# Mutating a nanobody against a Flavobacteriales M1 aminopeptidase domain protein

The nanobody covers a surface of loops, strands and helices on a peptidase M1 membrane alanine aminopeptidase domain-containing protein from Flavobacteriales. There, hydrophobic side chains lie alongside an arginine and a histidine. All structures and binding effects described here are computed, and none has been measured.

Target sequence: MDQYIKGANMIHTIRQVINNDEKFRQILLGMNTDFYHKIVTSKQVEDYISKKAGIDFSLVFDQYLRTTQIPQLEYEQKGNQLKFRWNNTIKNFRMPVKLKSHSTHIAPTQEWQTITLANDKAVEIDDNYYIEVLKK

Starting nanobody, numbered sequentially along the chain: QVQLQESGGGLVQAGGSLRLSCAASGSISGIYFMTWYRQAPGKQREWVATMDSDGNTNYASSVEGRFTLSRDNAKNTVYLQMNSLKPEDTAVYYCNLLLGPADYWGQGTQVTVSS

Backbone model:
């Protein structure tokens, strides 16, 4: 049960990063066809997804499949200044995250970054990622 | 898969201008960020400027007003127009592409600003 929820949450995160639901649907359909009646490794599935998406998801797969850690997005907002970083991630982990409040994406690293937002509206992180959020 | 090639570096007198190019091979779609970094000898790599897939730009305070990002989507190329160059701008300039969670780096292009 818990492994199904973790796998579903990771796949939902990948869908969000692809940001193209038709492409995502075609990837899922293609797996059903191309892997029909075959025994495949996790690595073969991972490589298939990255190849069909045109995006190398290896760090996302490593984070979720090879660690028990859930990435934590830590952020602090002062006016239109947004400061953020990743906690609980493997080395060099990157993943864009949508700010639904501002209809834009950020690209956190494990080091603090500060950007200027278009306005001072309170930041709302899109909740379609398998991450924890820590507001300071 | 994706390869980045910087060009446009060279030797220029203080006050002069250069335009750097970062060309990406392959098809790029989805959420991405194109970033210029620079590194002078004996110093840490320094962020210079970033353009996201929507065309929003951000600049380091040390270059704001002097450097301008632009792009040509047909060529998958981002440009860094560097005006009013100072000797302090001397560095190897690196292009970075973040495509989804994947980082790609160019090999760097040398910019030397003589006084």
């Amino acid at each position: 049960m818990d492994q199904y929820i973790k796998g579903a949450n990771m796949i939902h995160t990948i869908r969000q990063v692809i940001n193209n639901d038709e492409k995502f649907r075609q990837i899922l359909l293609g797996m059903n066809t191309d892997f029909y009646h075959k025994i495949v490794t996790s690595k073969q599935v991972e490589d298939y997804i990255s190849k069909k998406a045109g995006i190398d998801f290896s760090l996302v797969f490593d984070q979720y499949l090879r660690t028990t850690q859930i990435p934590q997005l830590e952020y602090e907002q002062k006016g239109n200044q947004l400061k953020f970083r990743w906690n609980n991630t493997i080395k060099n982990f990157r993943m864009p995250v949508k700010l639904k409040s501002h209809s834009t994406h950020i690209a956190p690293t494990q080091e603090w970054q500060t950007i200027t937002l278009a306005n001072d509206k309170a930041v709302e992180i899109d909740d379609n990622y398998y991450i924890e959020v820590l507001k300071k | 898969q994706v390869q980045l090639q910087e060009s446009g570096g060279g030797l220029v007198q203080a006050g002069g201008s250069l335009r750097l190019s970062c060309a990406a091979s392959g098809s790029i779609s989805g959420i991405y960020f194109m970033t210029w970094y620079r590194q002078a000898p004996g110093k840490q790599r320094e962020w210079v400027a970033t353009m996201d897939s929507d065309g929003n730009t951000n600049y380091a305070s040390s270059v704001e007003g002097r450097f301008t990002l632009s792009r040509d989507n047909a060529k998958n190329t981002v440009y860094l127009q560097m005006n009013s160059l100072k000797p302090e701008d001397t560095a190897v300039y690196y292009c970075n592409l973040l495509l989804g969670p994947a980082d790609y780096w160019g090999q760097g292009t040398q910019v030397t600003v003589s006084s």

Each step mutates the parent, the best nanobody so far.

## 1. S29E, L98W and P101N

In CDR1, S29 grazes target K23 and I55. In CDR3, L98 rests against target R94 and A107, and P101 against I55, F57 and V60. The variant scores far below the parent and is dropped. It cannot be placed reliably on the target; added charge, bulk or polarity could each be responsible.

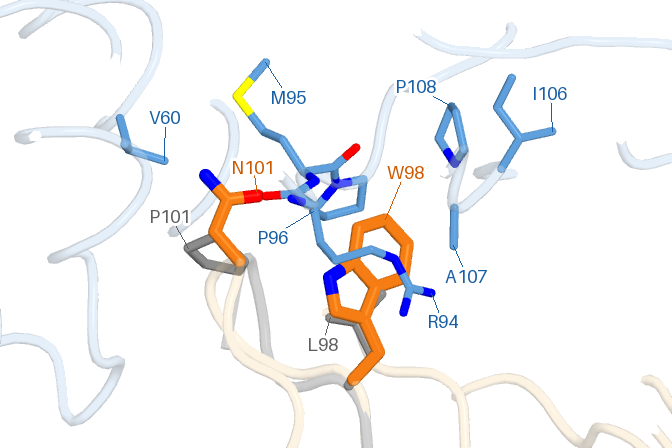
P101N and L98W are overlaid on the parent's pose near target V60, R94 and A107, with old side chains gray, new ones orange and target residues blue. The close-ups each come from a single predicted structure, whose polar contacts are dashed; the discussion ignores those that don't recur across predictions.

## 2. G30H, F33L and G100P

Binder G30 brushes target I18, F33 lies against H105, I106 and A107, and G100 skims V17, I55 and P96. A large predicted loss leaves the parent in place. No dependable binding geometry emerges. Replacing two glycines may restrict the loops, although the mutations are not separated.

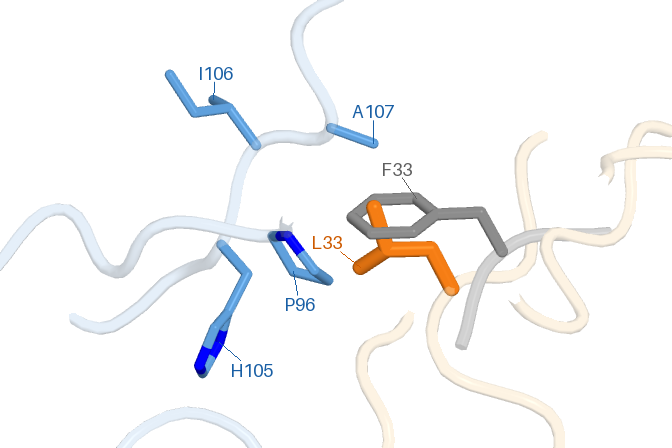
F33L is shown with target P96, H105, I106 and A107.

## 3. S29F

The small CDR1 serine makes only marginal contact with target K23 and I55. Phenylalanine brings a predicted gain and is carried forward. F29 settles against target G54 and I55, probably because its ring covers nonpolar loop surface that serine hardly reaches.

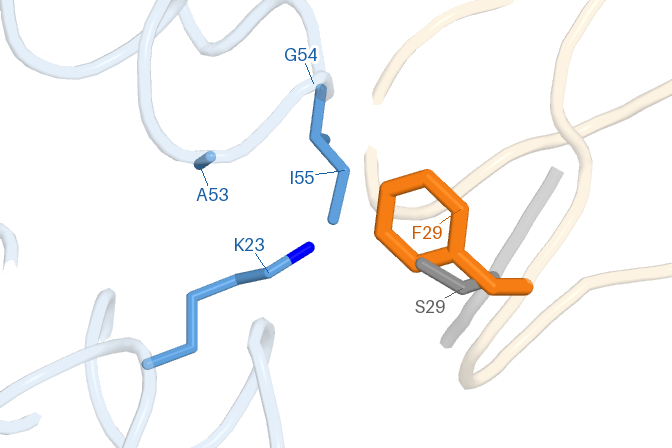
S29F is shown with target K23, A53, G54 and I55.

## 4. N58S, L98F and G100P

In CDR2, N58 contacts target I115 and hydrogen-bonds to the T116 backbone. Binder L98 meets target R94 and A107, while G100 lightly touches V17, I55 and P96. The combination falls far below the parent and is discarded. Its placement is uncertain. G100P recurs from step 2, making it a suspect without isolating it.

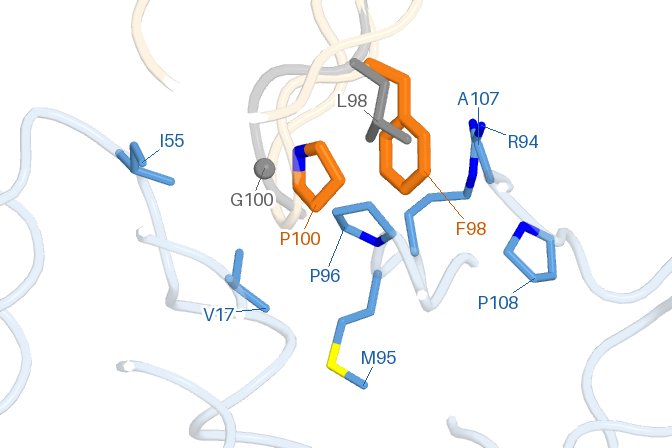
L98F and G100P are overlaid on the parent's pose near target V17, I55, R94 and A107.

## 5. I31F, P101A and A102G

In CDR1, I31 contacts target N19, P96 and H105. In CDR3, P101 meets target I55, F57 and V60, and A102 meets D56. The result is a predicted loss, so the parent stays. F31 keeps target N19 and H105 but loses P96, A101 retains only F57, and G102 just grazes I55 and D56. Packing thins at all three positions, but which change matters is unresolved.

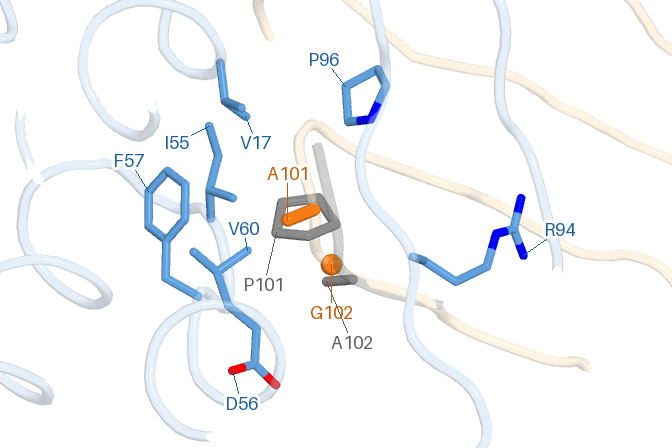
P101A and A102G are shown with target I55, D56, F57 and V60.

## 6. F33H

The CDR1 phenylalanine lies along target H105, I106 and A107. Histidine scores far below it and is not kept. No reliable complex is predicted, possibly because this patch favors a nonpolar partner over a ring whose nitrogens need hydrogen bonds.

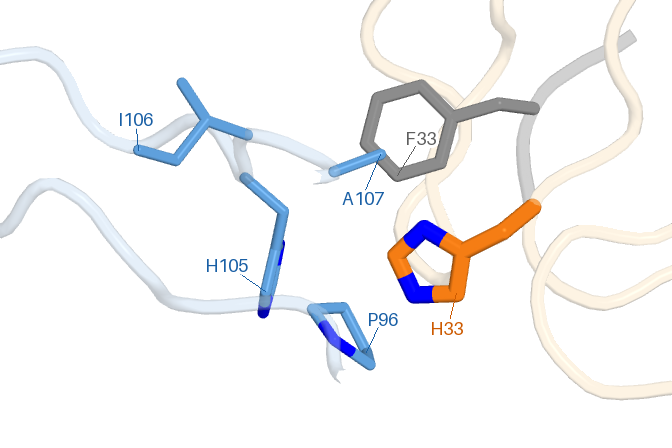
F33H is shown with target P96, H105, I106 and A107.

## 7. N96D

At the base of CDR3, N96 has a glancing contact with target R94. The mutation causes a large predicted loss and is dropped. D96 forms a salt bridge with target R94, but the nanobody sits differently. The new charge pair may come at the expense of the original interface.

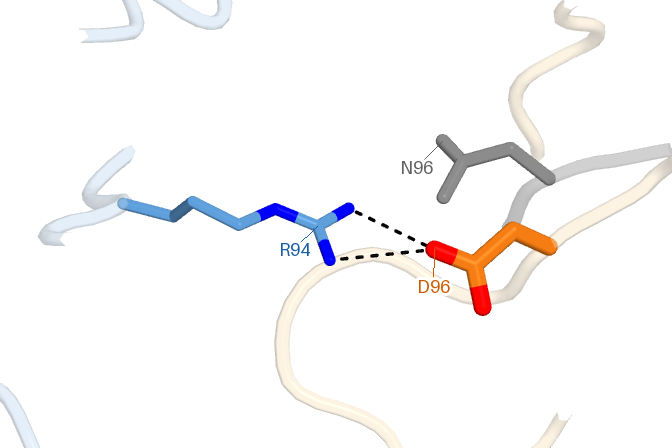
N96D is shown with target R94.

## 8. L98M

Binder L98 sits against target R94 and A107. The variant scores about level with the parent, and leucine stays. M98 keeps both contacts and also reaches target M95 and P96. A flexible aliphatic chain seems tolerated, although its extra reach brings no evident benefit.

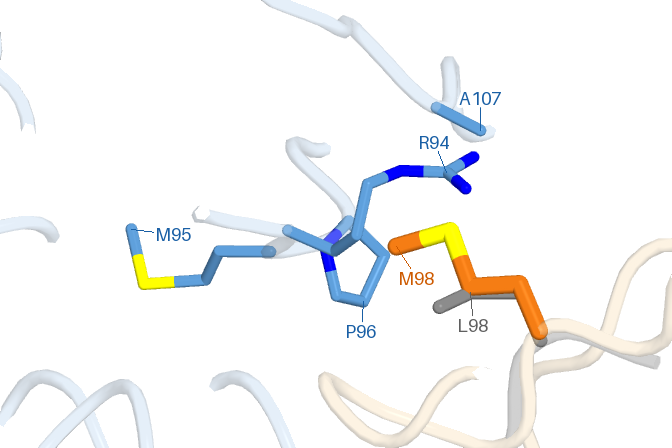
L98M is shown with target R94, M95, P96 and A107.

## 9. N58L, L99E and P101W

Binder N58 engages target I115 and the T116 backbone, L99 skirts G54 and I55, and P101 contacts I55, F57 and V60. The predicted loss is large, and the parent is retained. Without a trustworthy geometry, the candidate causes are a lost hydrogen bond, a charge beside nonpolar surface and an oversized ring.

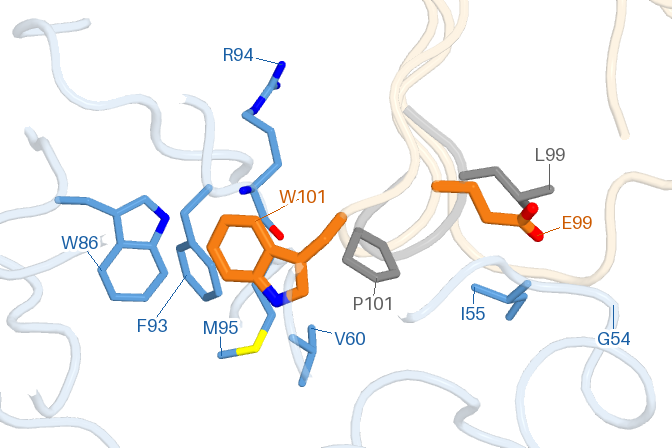
P101W and L99E are overlaid on the parent's pose near target G54, I55, V60 and R94.

## 10. N56Y

In CDR2, N56 only brushes target T104. The prediction is essentially unchanged, and the mutation is not adopted. Y56 hydrogen-bonds to the backbone of target T116, a bond that may merely replace one with water.

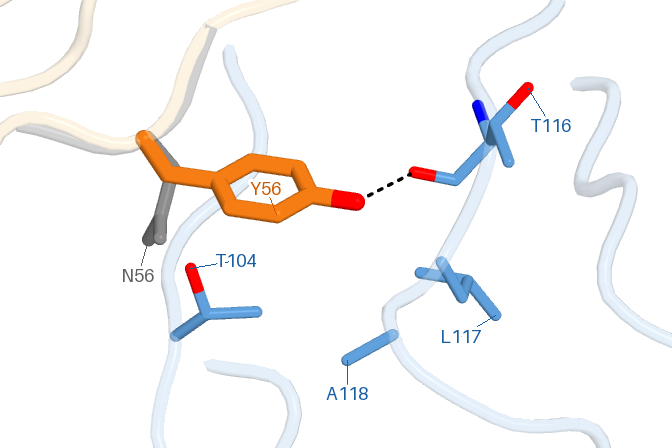
N56Y is shown with target T104, T116, L117 and A118.

## 11. G100N

The CDR3 glycine makes faint contact with target V17, I55 and P96. Asparagine puts the design far below the parent, so glycine remains. The variant has no well-defined placement. The loop may need a backbone turn that favors glycine, or may lack room for a side chain, either of which would also fit steps 2 and 4.

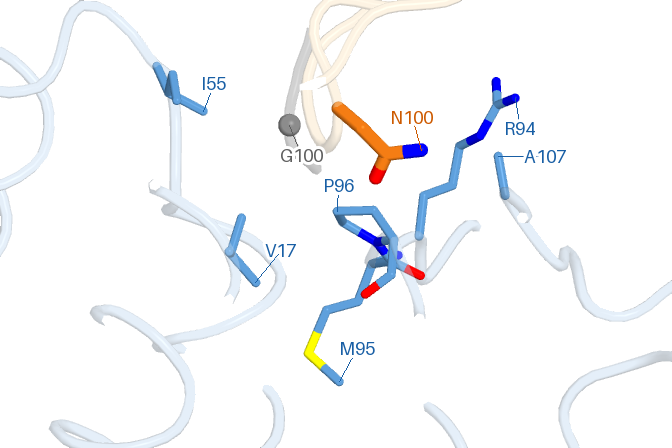
G100N is shown with target V17, I55, R94 and P96.

## 12. P101A

Binder P101 rests on target I55, F57 and V60. Alanine alone scores above the parent and is carried forward. A101 contacts only target F57, so the contacts do not explain the gain; removing proline's ring may let CDR3 relax. The loss in step 5 therefore probably involves I31F, A102G or an interaction among the mutations.

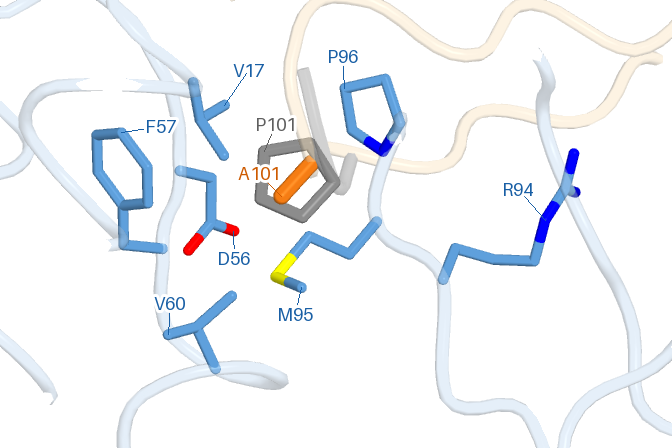
P101A is shown with target D56, F57, V60 and R94.

## 13. I31T, F33V and L99M

Binder I31 contacts target N19, P96 and H105, F33 covers H105, I106 and A107, and L99 grazes G54 and I55. Together the mutations yield a predicted gain, and all three enter the parent.

T31 hydrogen-bonds to the backbone of target V17 while keeping P96 and H105. V33 retains target H105 and A107, and M99 only skims I55. In the framework, Y37 gains a hydrogen bond to target Q113, and W47 now lies against I115 and T116. Binder N58 loses its packing with target I115, as does A102 with D56. Smaller CDR1 side chains may let the framework approach, but no single mutation can be credited.

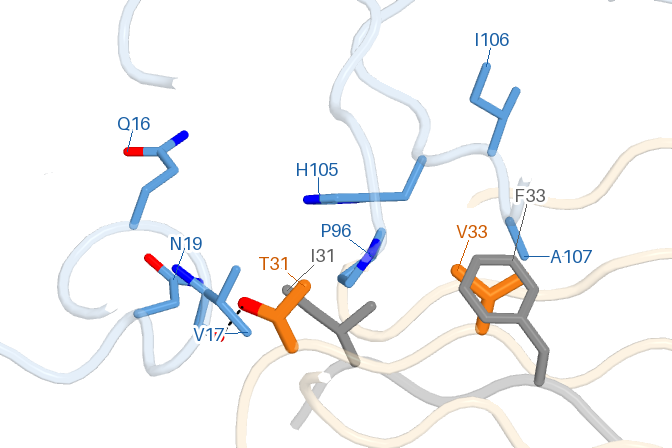
I31T and F33V are shown with target V17, P96, H105 and A107.

## 14. D103Q

In CDR3, D103 lies against target R94 and forms a salt bridge with it. Glutamine produces a large predicted loss and is rejected. The complex is no longer modelled with confidence, suggesting that the charge pair anchors CDR3 in a way a neutral amide cannot.

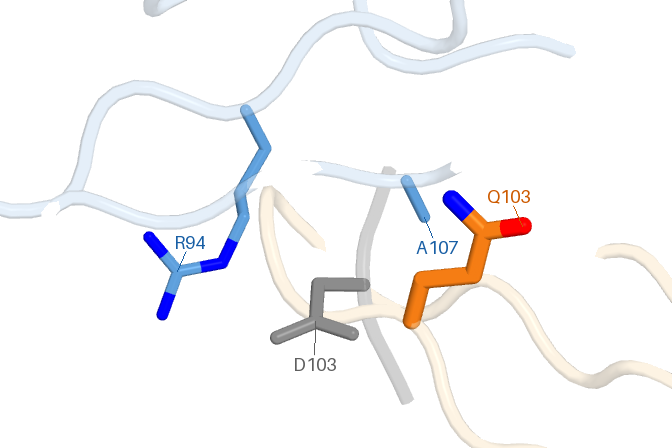
D103Q is shown with target R94 and A107.

## 15. L98K, G100S and A101R

Binder L98 now contacts target R94, M95, P96 and A107, G100 brushes V17, I55 and P96, and A101 meets F57. This variant scores far below the parent and is set aside. Its position is unresolved. Positive charges near target R94 may be repelled, and losing the glycine could also contribute.

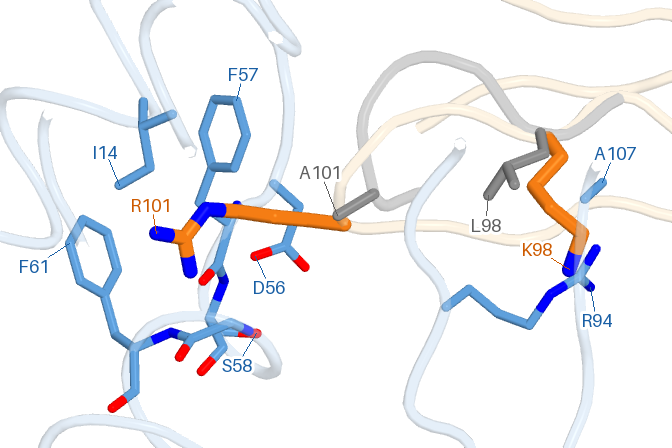
A101R and L98K are overlaid on the parent's pose near target F57, V60, R94 and A107.

## The final design and what the target favors

The best design, from step 13, carries S29F, I31T, F33V, L99M and P101A. It scores far above the starting nanobody, with a confidently predicted interface.

Final sequence: QVQLQESGGGLVQAGGSLRLSCAASGSIFGTYVMTWYRQAPGKQREWVATMDSDGNTNYASSVEGRFTLSRDNAKNTVYLQMNSLKPEDTAVYYCNLLMGAADYWGQGTQVTVSS

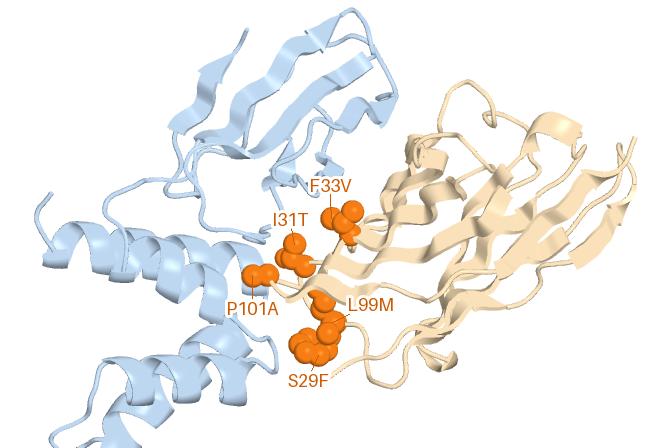
The final complex shows the target in pale blue and the binder in pale orange, with side chains that differ from the start as orange spheres.

In CDR3, the predictions favor an acidic D103 paired with target R94, leucine or methionine at 98 against target R94 to P96 and A107, glycine at 100, and a small alanine at 101 beside target F57.

In CDR1, they favor a large hydrophobic residue at 29 over target G54 and I55. Threonine at 31, bonding to the target V17 backbone, and nonpolar valine at 33, against target H105 and A107, are supported only as a set with M99. Binder D52, N56 and N58 complete the modelled interface through hydrogen bonds to target H105, S103 and T116, respectively, alongside framework Y37 and W47.

The predictions argue against histidine at binder position 33, aspartate at 96, replacing G100 and neutralizing D103. Aromatic or basic residues at 98 and 101 appear only in unfavorable combinations, so the evidence against them is weaker.